The target was the CRISPR-associated endoribonuclease Cas2 from an unclassified Eubacterium: MHRRRAVVLVMYDLPVKTGENKKESDKFRRYLIHHGYVFIQKSIYAKLLRNKATLRHEVSLLKKEAPKGGIINILPLCIDDFRKMESVSESPFNISMFADDMIIV

The starting antibody Fv, numbered sequentially along each chain, was: VH: EVQLVESGGGVVQPGRSLRLSCAASGFTIDDYDMHWVRQAPGKGPEWVAVIIGELGLIHSADSVKGRFTISRDNSFNTLYLQMNSLGPEDTAVYYCARSPSYYNRGSGYNAFGFWGQGTLVTVSS VL: QSVLTQPPSVSGAPGQRVTISCTGSSSIDIDAFGVHWYQQLPGRAPKLLIFDNNKRASGVPDRFSGSKSGTSASLAITGLQTEDEAYYYCQSFDMDLNAPVFGGGTKVTVL

Structure prediction before any mutation:
Amino acid sequence: MHRRRAVVLVMYDLPVKTGENKKESDKFRRYLIHHGYVFIQKSIYAKLLRNKATLRHEVSLLKKEAPKGGIINILPLCIDDFRKMESVSESPFNISMFADDMIIV
Amino acid sequence: EVQLVESGGGVVQPGRSLRLSCAASGFTIDDYDMHWVRQAPGKGPEWVAVIIGELGLIHSADSVKGRFTISRDNSFNTLYLQMNSLGPEDTAVYYCARSPSYYNRGSGYNAFGFWGQGTLVTVSS
Amino acid sequence: QSVLTQPPSVSGAPGQRVTISCTGSSSIDIDAFGVHWYQQLPGRAPKLLIFDNNKRASGVPDRFSGSKSGTSASLAITGLQTEDEAYYYCQSFDMDLNAPVFGGGTKVTVL
Repeated sequence: MHRRRAVVLVMYDLPVKTGENKKESDKFRRYLIHHGYVFIQKSIYAKLLRNKATLRHEVSLLKKEAPKGGIINILPLCIDDFRKMESVSESPFNISMFADDMIIV
Repeated sequence: EVQLVESGGGVVQPGRSLRLSCAASGFTIDDYDMHWVRQAPGKGPEWVAVIIGELGLIHSADSVKGRFTISRDNSFNTLYLQMNSLGPEDTAVYYCARSPSYYNRGSGYNAFGFWGQGTLVTVSS
Repeated sequence: QSVLTQPPSVSGAPGQRVTISCTGSSSIDIDAFGVHWYQQLPGRAPKLLIFDNNKRASGVPDRFSGSKSGTSASLAITGLQTEDEAYYYCQSFDMDLNAPVFGGGTKVTVL
């Protein structure tokens, strides 16, 4: 089986000022978590697609679930580029989102 | 046949570092979400950190963020926890645990079906 | 501290039924993420008993059962036996913390 994988990065800014807005935002977050999205950082989730041919369908599903009144950005990446993500912080320790860089002797 | 064996616990002084290991057998660790969960004496379990499946993303609890780092070595099928700047509040038994892959929608989400025996970390002056 | 609330203890005689409640705050969505239950014998690691509110893990006797209603989950032990004397923990997922969370535990005492 030929594996052509992709990562779908979802970044959103949704209104949370009203009770209705918060319910819709929470519903979208539950949808992401239930559909294999992994939390990256505030309002950013990522999903690994084992077959990138399903990308168009995945985007279509996200469009259906997106609440109105906010912004949702959907960025497809190849897995190799996604895994090159670097984290920068003022911490005195090196911080990485990926375990491969953080084995301390 | 699934086994998880922790090691590396001990008594350390506050401010010091310690590295825990968890040797896994009977499965391939990057097929699952792998966790550290700790339990202070007389308390319930507290989730510490996860490394997520094939994607390899890591997250940790706010109480340890910036001080503890989960990692793994897939060639040795081994999970690690690097613990820096240890304080008395970090005294606990540390367990490694397995939950289903995030690819398995809806069934046993974050259910810890397999645990190691635990390794004791005591932070004492 | 814990966002999942359990009674600190329950007790029963052998053969009786005991129940343990687990109630989450609004950030805990037991409908979406389920509640899982663990048994912890003295000196041992926790052992998964029930997952997704009411599903028994492999090898768990049918005298252990789980249910939920609203924001509350319940573990029931029927036909209570002396070896059931242990701590029991509920666990779910907190959307505000983006993390698994455990209850404080319930000691089951067999009289």

Nothing was measured in the laboratory; all structures and binding effects were computed predictions.

The first variant swapped heavy-chain G to D at position 56 and Y to S at position 103. G56 had grazed target R83, M97, F98 and A99, while Y103 lay against target L48 and R50. The complex was predicted to hold less tightly than with the starting design, which remained the template. No reliable pose emerged to explain why.

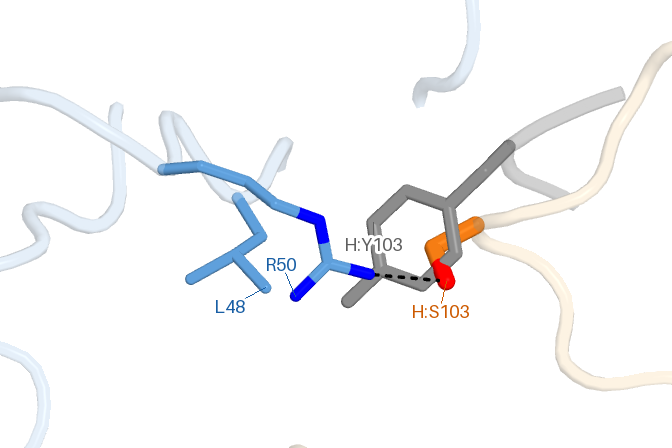
Heavy-chain Y to S at position 103 is shown with target L48 and R50, the old side chain in gray, the new in orange and target residues in blue. Here and below, any dashes link polar atoms that lie close in one sampled model; only those that persist from model to model count as bonds in the text.

Next came heavy-chain I to L at position 51 and Y to V at position 103, with light-chain A to D at position 32. I51 had brushed target A99, Y103 met target L48 and R50, and A32 touched target R30 and H34. Introducing these swaps gave tighter predicted binding, and all three entered the template. Light-chain D32 added a salt bridge to target R30, while heavy-chain V103 still touched target L48. Heavy-chain E54 moved its salt bridge from target R5 to R50, and heavy-chain G56 and R72 gained backbone hydrogen bonds to target A99 and D100. The new charge pair plausibly helped, though no swap was tested alone.

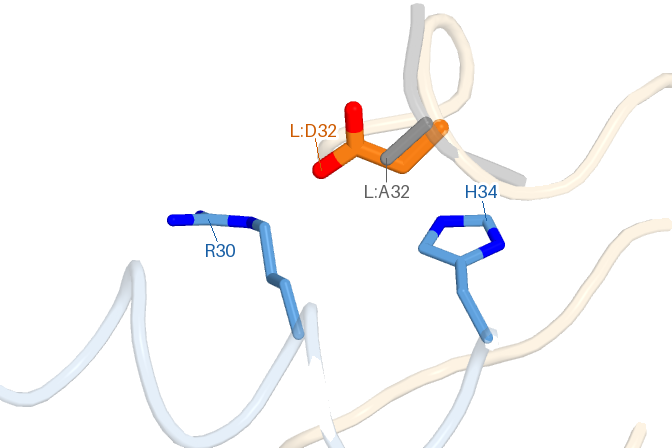
Light-chain A to D at position 32 is shown with target R30 and H34.

Heavy-chain G to S at position 56 was then paired with L to K at position 57. G56 had bonded to the backbone of target A99, and L57 nestled among target V38, I40, M97 and F98. This binder was predicted to underperform the template by far. Its pose was uncertain, but a charged lysine probably suited that greasy patch poorly.

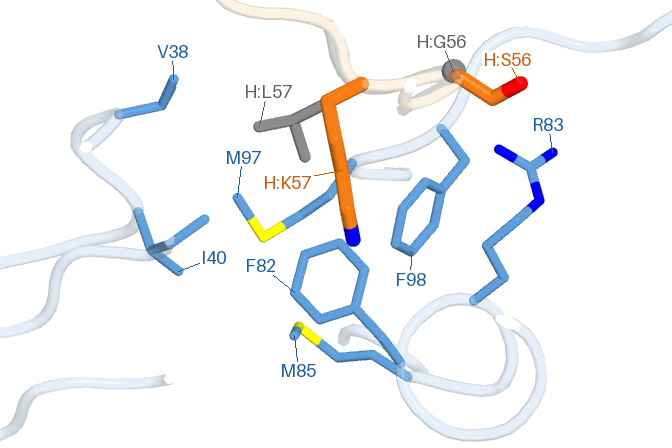
Heavy-chain L to K at position 57 and G to S at position 56 are overlaid on the earlier pose near target V38, I40, M97 and F98.

Another variant combined heavy-chain L to G at position 55 with light-chain D to S at position 32. L55 had rested on target L48 and F82, and D32 had engaged target R30 and H34. The modelled complex held far less tightly than the template's. No dependable pose was found, though removing a hydrophobic side chain and a charge pair could both have hurt.

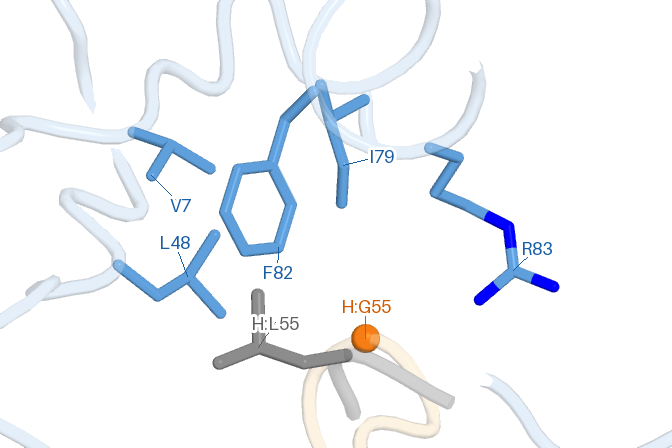
Heavy-chain L to G at position 55 is overlaid on the earlier pose near target L48, F82 and R83.

Heavy-chain E to W at position 54 came with light-chain F to V at position 93. E54 had touched target L48 and paired with target R50, while F93 leaned on target I33. With these swaps, predicted binding became much looser. The pose was unresolved, but tryptophan could not supply a salt bridge, and valine may have been too short to reach target I33.

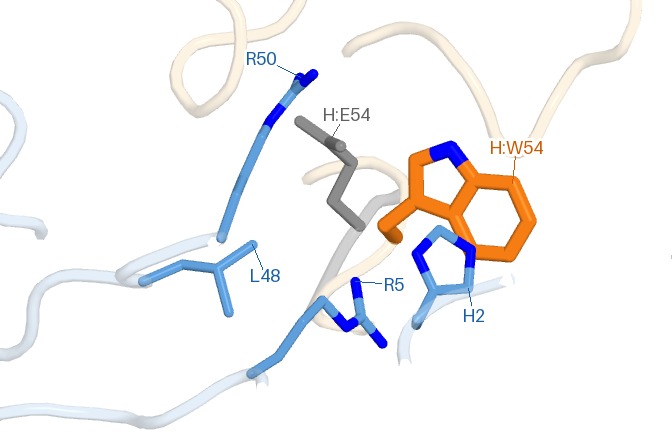
Heavy-chain E to W at position 54 is overlaid on the earlier pose near target R5, L48 and R50.

The following variant swapped heavy-chain L to F at position 57 and G to Y at position 108. L57 had contacted target V38, I40, M97 and F98, whereas G108 had no lasting contact. This binder was predicted to outbind the template and replaced it. F57 kept the same partners, and Y108 found no steady one. Light-chain D32 now hydrogen-bonded to target H34 through its side chain instead of its backbone. The phenylalanine ring may have filled the hydrophobic patch better, although an indirect effect of heavy-chain Y108 remained possible.

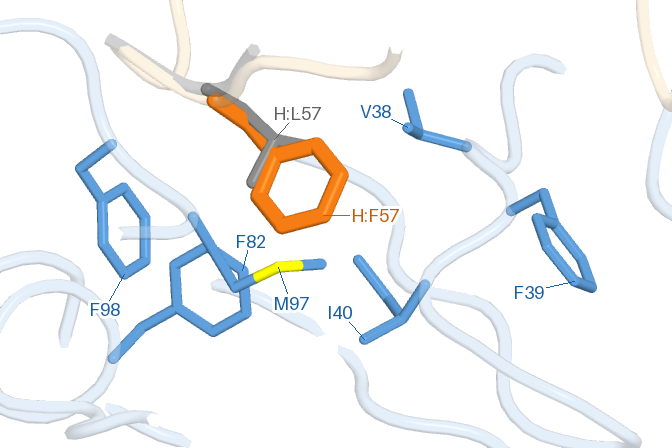
Heavy-chain L to F at position 57 is shown with target V38, I40, M97 and F98.

Heavy-chain L to T at position 51 and Y to E at position 109 followed. The old residues had packed against target A99 and I33, respectively. The complex was computed to hold less tightly than the template's. T51 made no steady contact, E109 only grazed target H34, and heavy-chain L55 and F57 lost some packing. Polar side chains probably served these nonpolar spots less well.

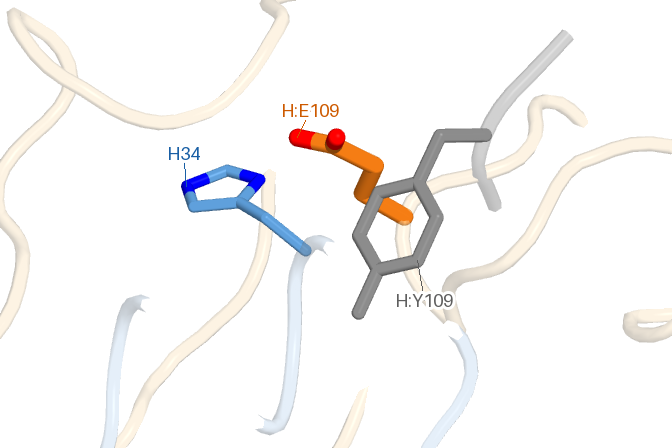
Heavy-chain Y to E at position 109 appears near target H34, with the old binder overlaid on the new pose.

The next variant joined heavy-chain G to W at position 56 with light-chain F to V at position 33 and N to I at position 98. G56 had bonded to target A99, F33 covered target I33 and H34, and N98 touched target F39 and hydrogen-bonded to target Y45. Introducing them loosened predicted binding. In a shifted pose, W56 met target R83, F98 and D101 but lost the backbone bond. V33 merely brushed target H34, while I98 reached target I33 and F39. The new packing apparently did not repay the losses.

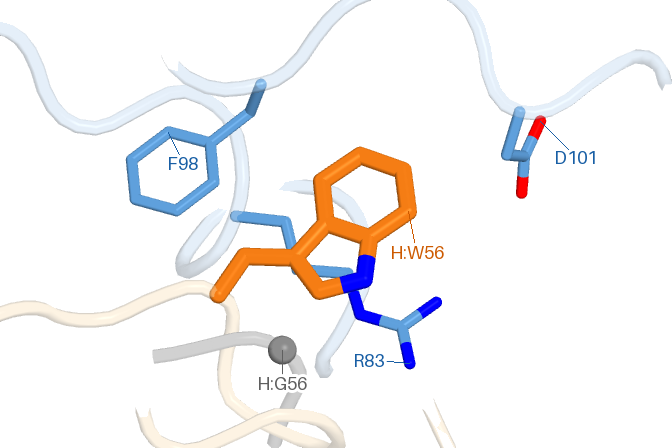
Heavy-chain G to W at position 56 is shown with target R83, F98 and D101.

Heavy-chain I to P at position 52 accompanied light-chain D to G at position 32. I52 had sat against target V38, and D32 had held target R30 and H34. This binder was expected to fall far short of the template. The pose moved, P52 lost steady contact, and G32 offered only a backbone bond to target H34. Proline may have distorted its loop, compounding the missing salt bridge.

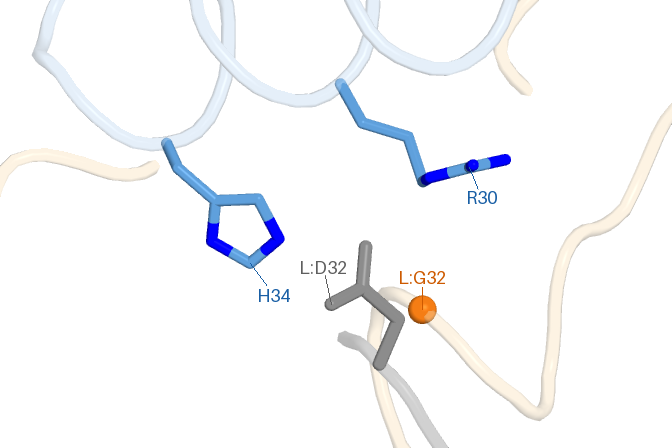
Light-chain D to G at position 32 is shown with target R30 and H34.

Two light-chain swaps came next, F to H at position 33 and M to F at position 95. F33 had touched target I33 and H34, and M95 lay along target D26, R29 and R30. The predicted complex was less tight than the template's. H33 lost target H34, and F95 traded target D26 for I33. A rigid ring perhaps followed this helix less well than flexible methionine, though the more polar histidine could equally have been responsible.

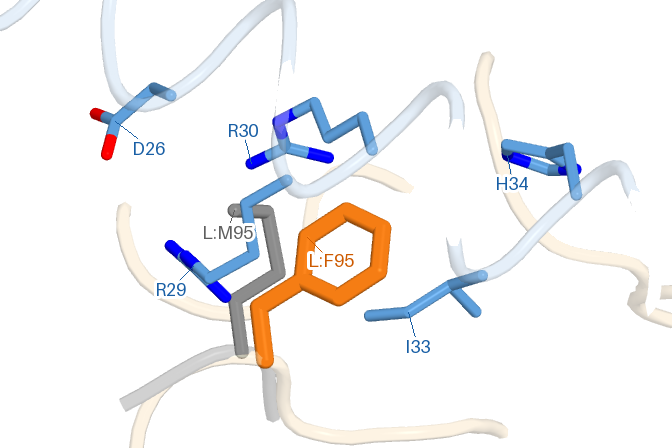
Light-chain M to F at position 95 is shown with target D26, R29, R30 and I33.

Another light-chain pair was A to P at position 57 and N to W at position 98. A57 had no stable contact, while N98 met target F39 and Y45. Introducing them tightened predicted binding, and both joined the template. W98 gave up the hydrogen bond to target Y45 but spread across target I33, V38 and F39. P57 made no steady contact, so broader hydrophobic coverage was the likelier explanation, although the swaps were not separated.

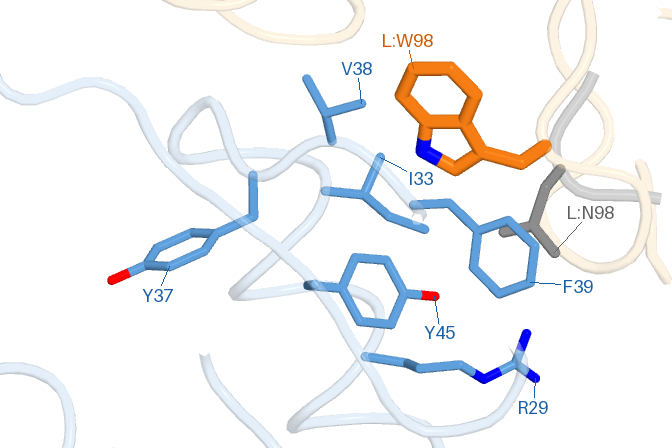
Light-chain N to W at position 98 is shown with target I33, V38, F39 and Y45.

Light-chain D to Q at position 32 was tried with D to S at position 96. These aspartates had formed salt bridges with target R30 and R29, respectively. The binder was predicted to trail the template by a wide margin. No trustworthy pose emerged, but neutralizing both acids probably weakened attraction to the arginines.

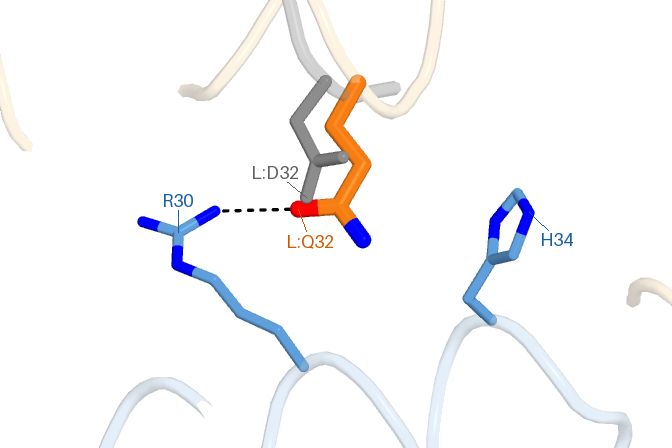
Light-chain D to Q at position 32 is shown with target R30 and H34.

A heavy-chain variant swapped L to Q at position 55, F to V at position 57 and V to I at position 103. L55 had contacted target L48 and F82, F57 covered target V38, I40, F82, M97 and F98, and V103 touched target L48. The complex was modelled as far less tight than the template's. The binder could not be placed reliably, but a polar Q55 and smaller V57 may have left hydrophobic surface uncovered.

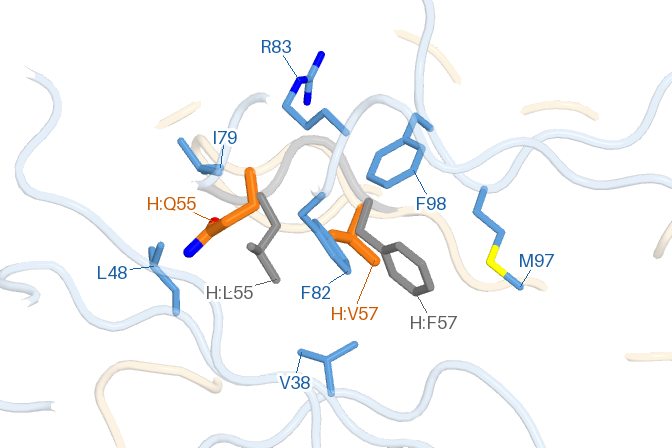
Heavy-chain F to V at position 57 and L to Q at position 55 are overlaid on the earlier pose near target V38, L48, F82 and F98.

Heavy-chain L to I at position 55 and Y to V at position 102 came with light-chain D to L at position 96. L55 had touched target L48 and F82, Y102 met target G36 and V38, and D96 paired with target R29. With these swaps, computed binding loosened. Both heavy-chain replacements kept their partners, whereas light-chain L96 only skimmed target R29, suggesting that the lost salt bridge mattered.

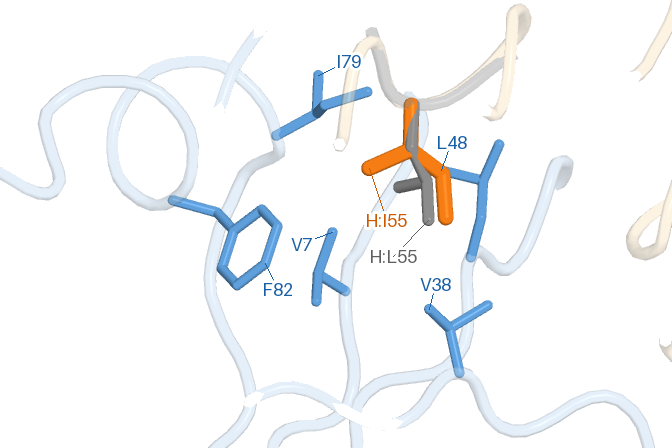
Heavy-chain L to I at position 55 is shown with target L48, I79 and F82.

Heavy-chain F to R at position 57 was combined with S to N at position 101. F57 had occupied the hydrophobic patch, and S101 had grazed target R50. This binder was predicted to underperform the template greatly. The pose shifted, R57 kept only target I40 and F82, and heavy-chain G56 lost its bond to target A99. N101 still just brushed target R50, making charge in the patch the likelier cause.

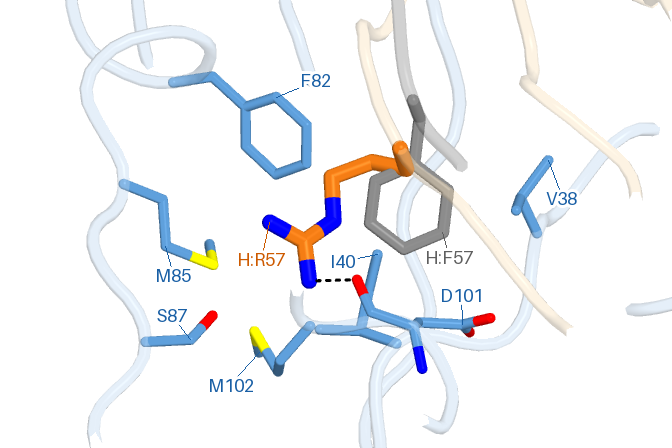
Heavy-chain F to R at position 57 is shown with target V38, I40 and F82.

The best design carried heavy-chain L51, F57, V103 and Y108 with light-chain D32, P57 and W98. It was predicted to bind far better than the start, with moderate confidence in the interface. Its sequence was: VH: EVQLVESGGGVVQPGRSLRLSCAASGFTIDDYDMHWVRQAPGKGPEWVAVLIGELGFIHSADSVKGRFTISRDNSFNTLYLQMNSLGPEDTAVYYCARSPSYVNRGSYYNAFGFWGQGTLVTVSS VL: QSVLTQPPSVSGAPGQRVTISCTGSSSIDIDDFGVHWYQQLPGRAPKLLIFDNNKRPSGVPDRFSGSKSGTSASLAITGLQTEDEAYYYCQSFDMDLWAPVFGGGTKVTVL

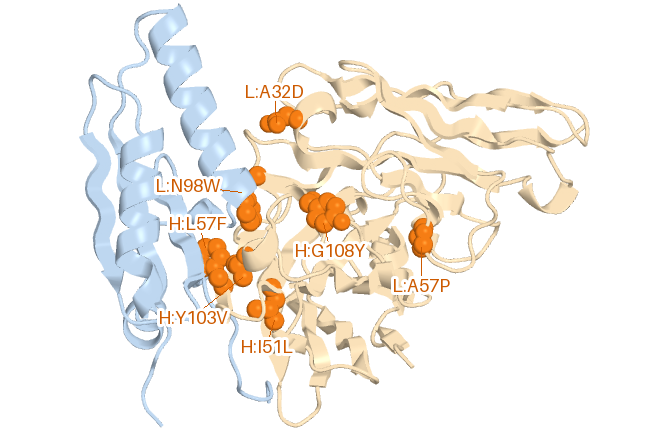
The final complex shows the target in pale blue, the binder in pale orange and side chains differing from the start as orange spheres.

Although swaps always came in groups, the predictions consistently favored hydrophobic packing flanked by acids. On the heavy-chain side, that meant phenylalanine at 57 against target V38, I40, F82, M97 and F98, and aliphatic residues at 51, 52 and 55. It also meant glycine at 56 for backbone pairing with target A99, and glutamate at 54 facing target R50. On the light-chain side, they favored aspartates at 32 and 96 opposite target R30 and R29, methionine at 95, phenylalanines at 33 and 93, and tryptophan at 98 over target I33, V38 and F39. They disfavored variants that put charge at heavy-chain 57, added a side chain at heavy-chain 56, made the hydrophobic contacts polar or removed the acids facing the target's arginines.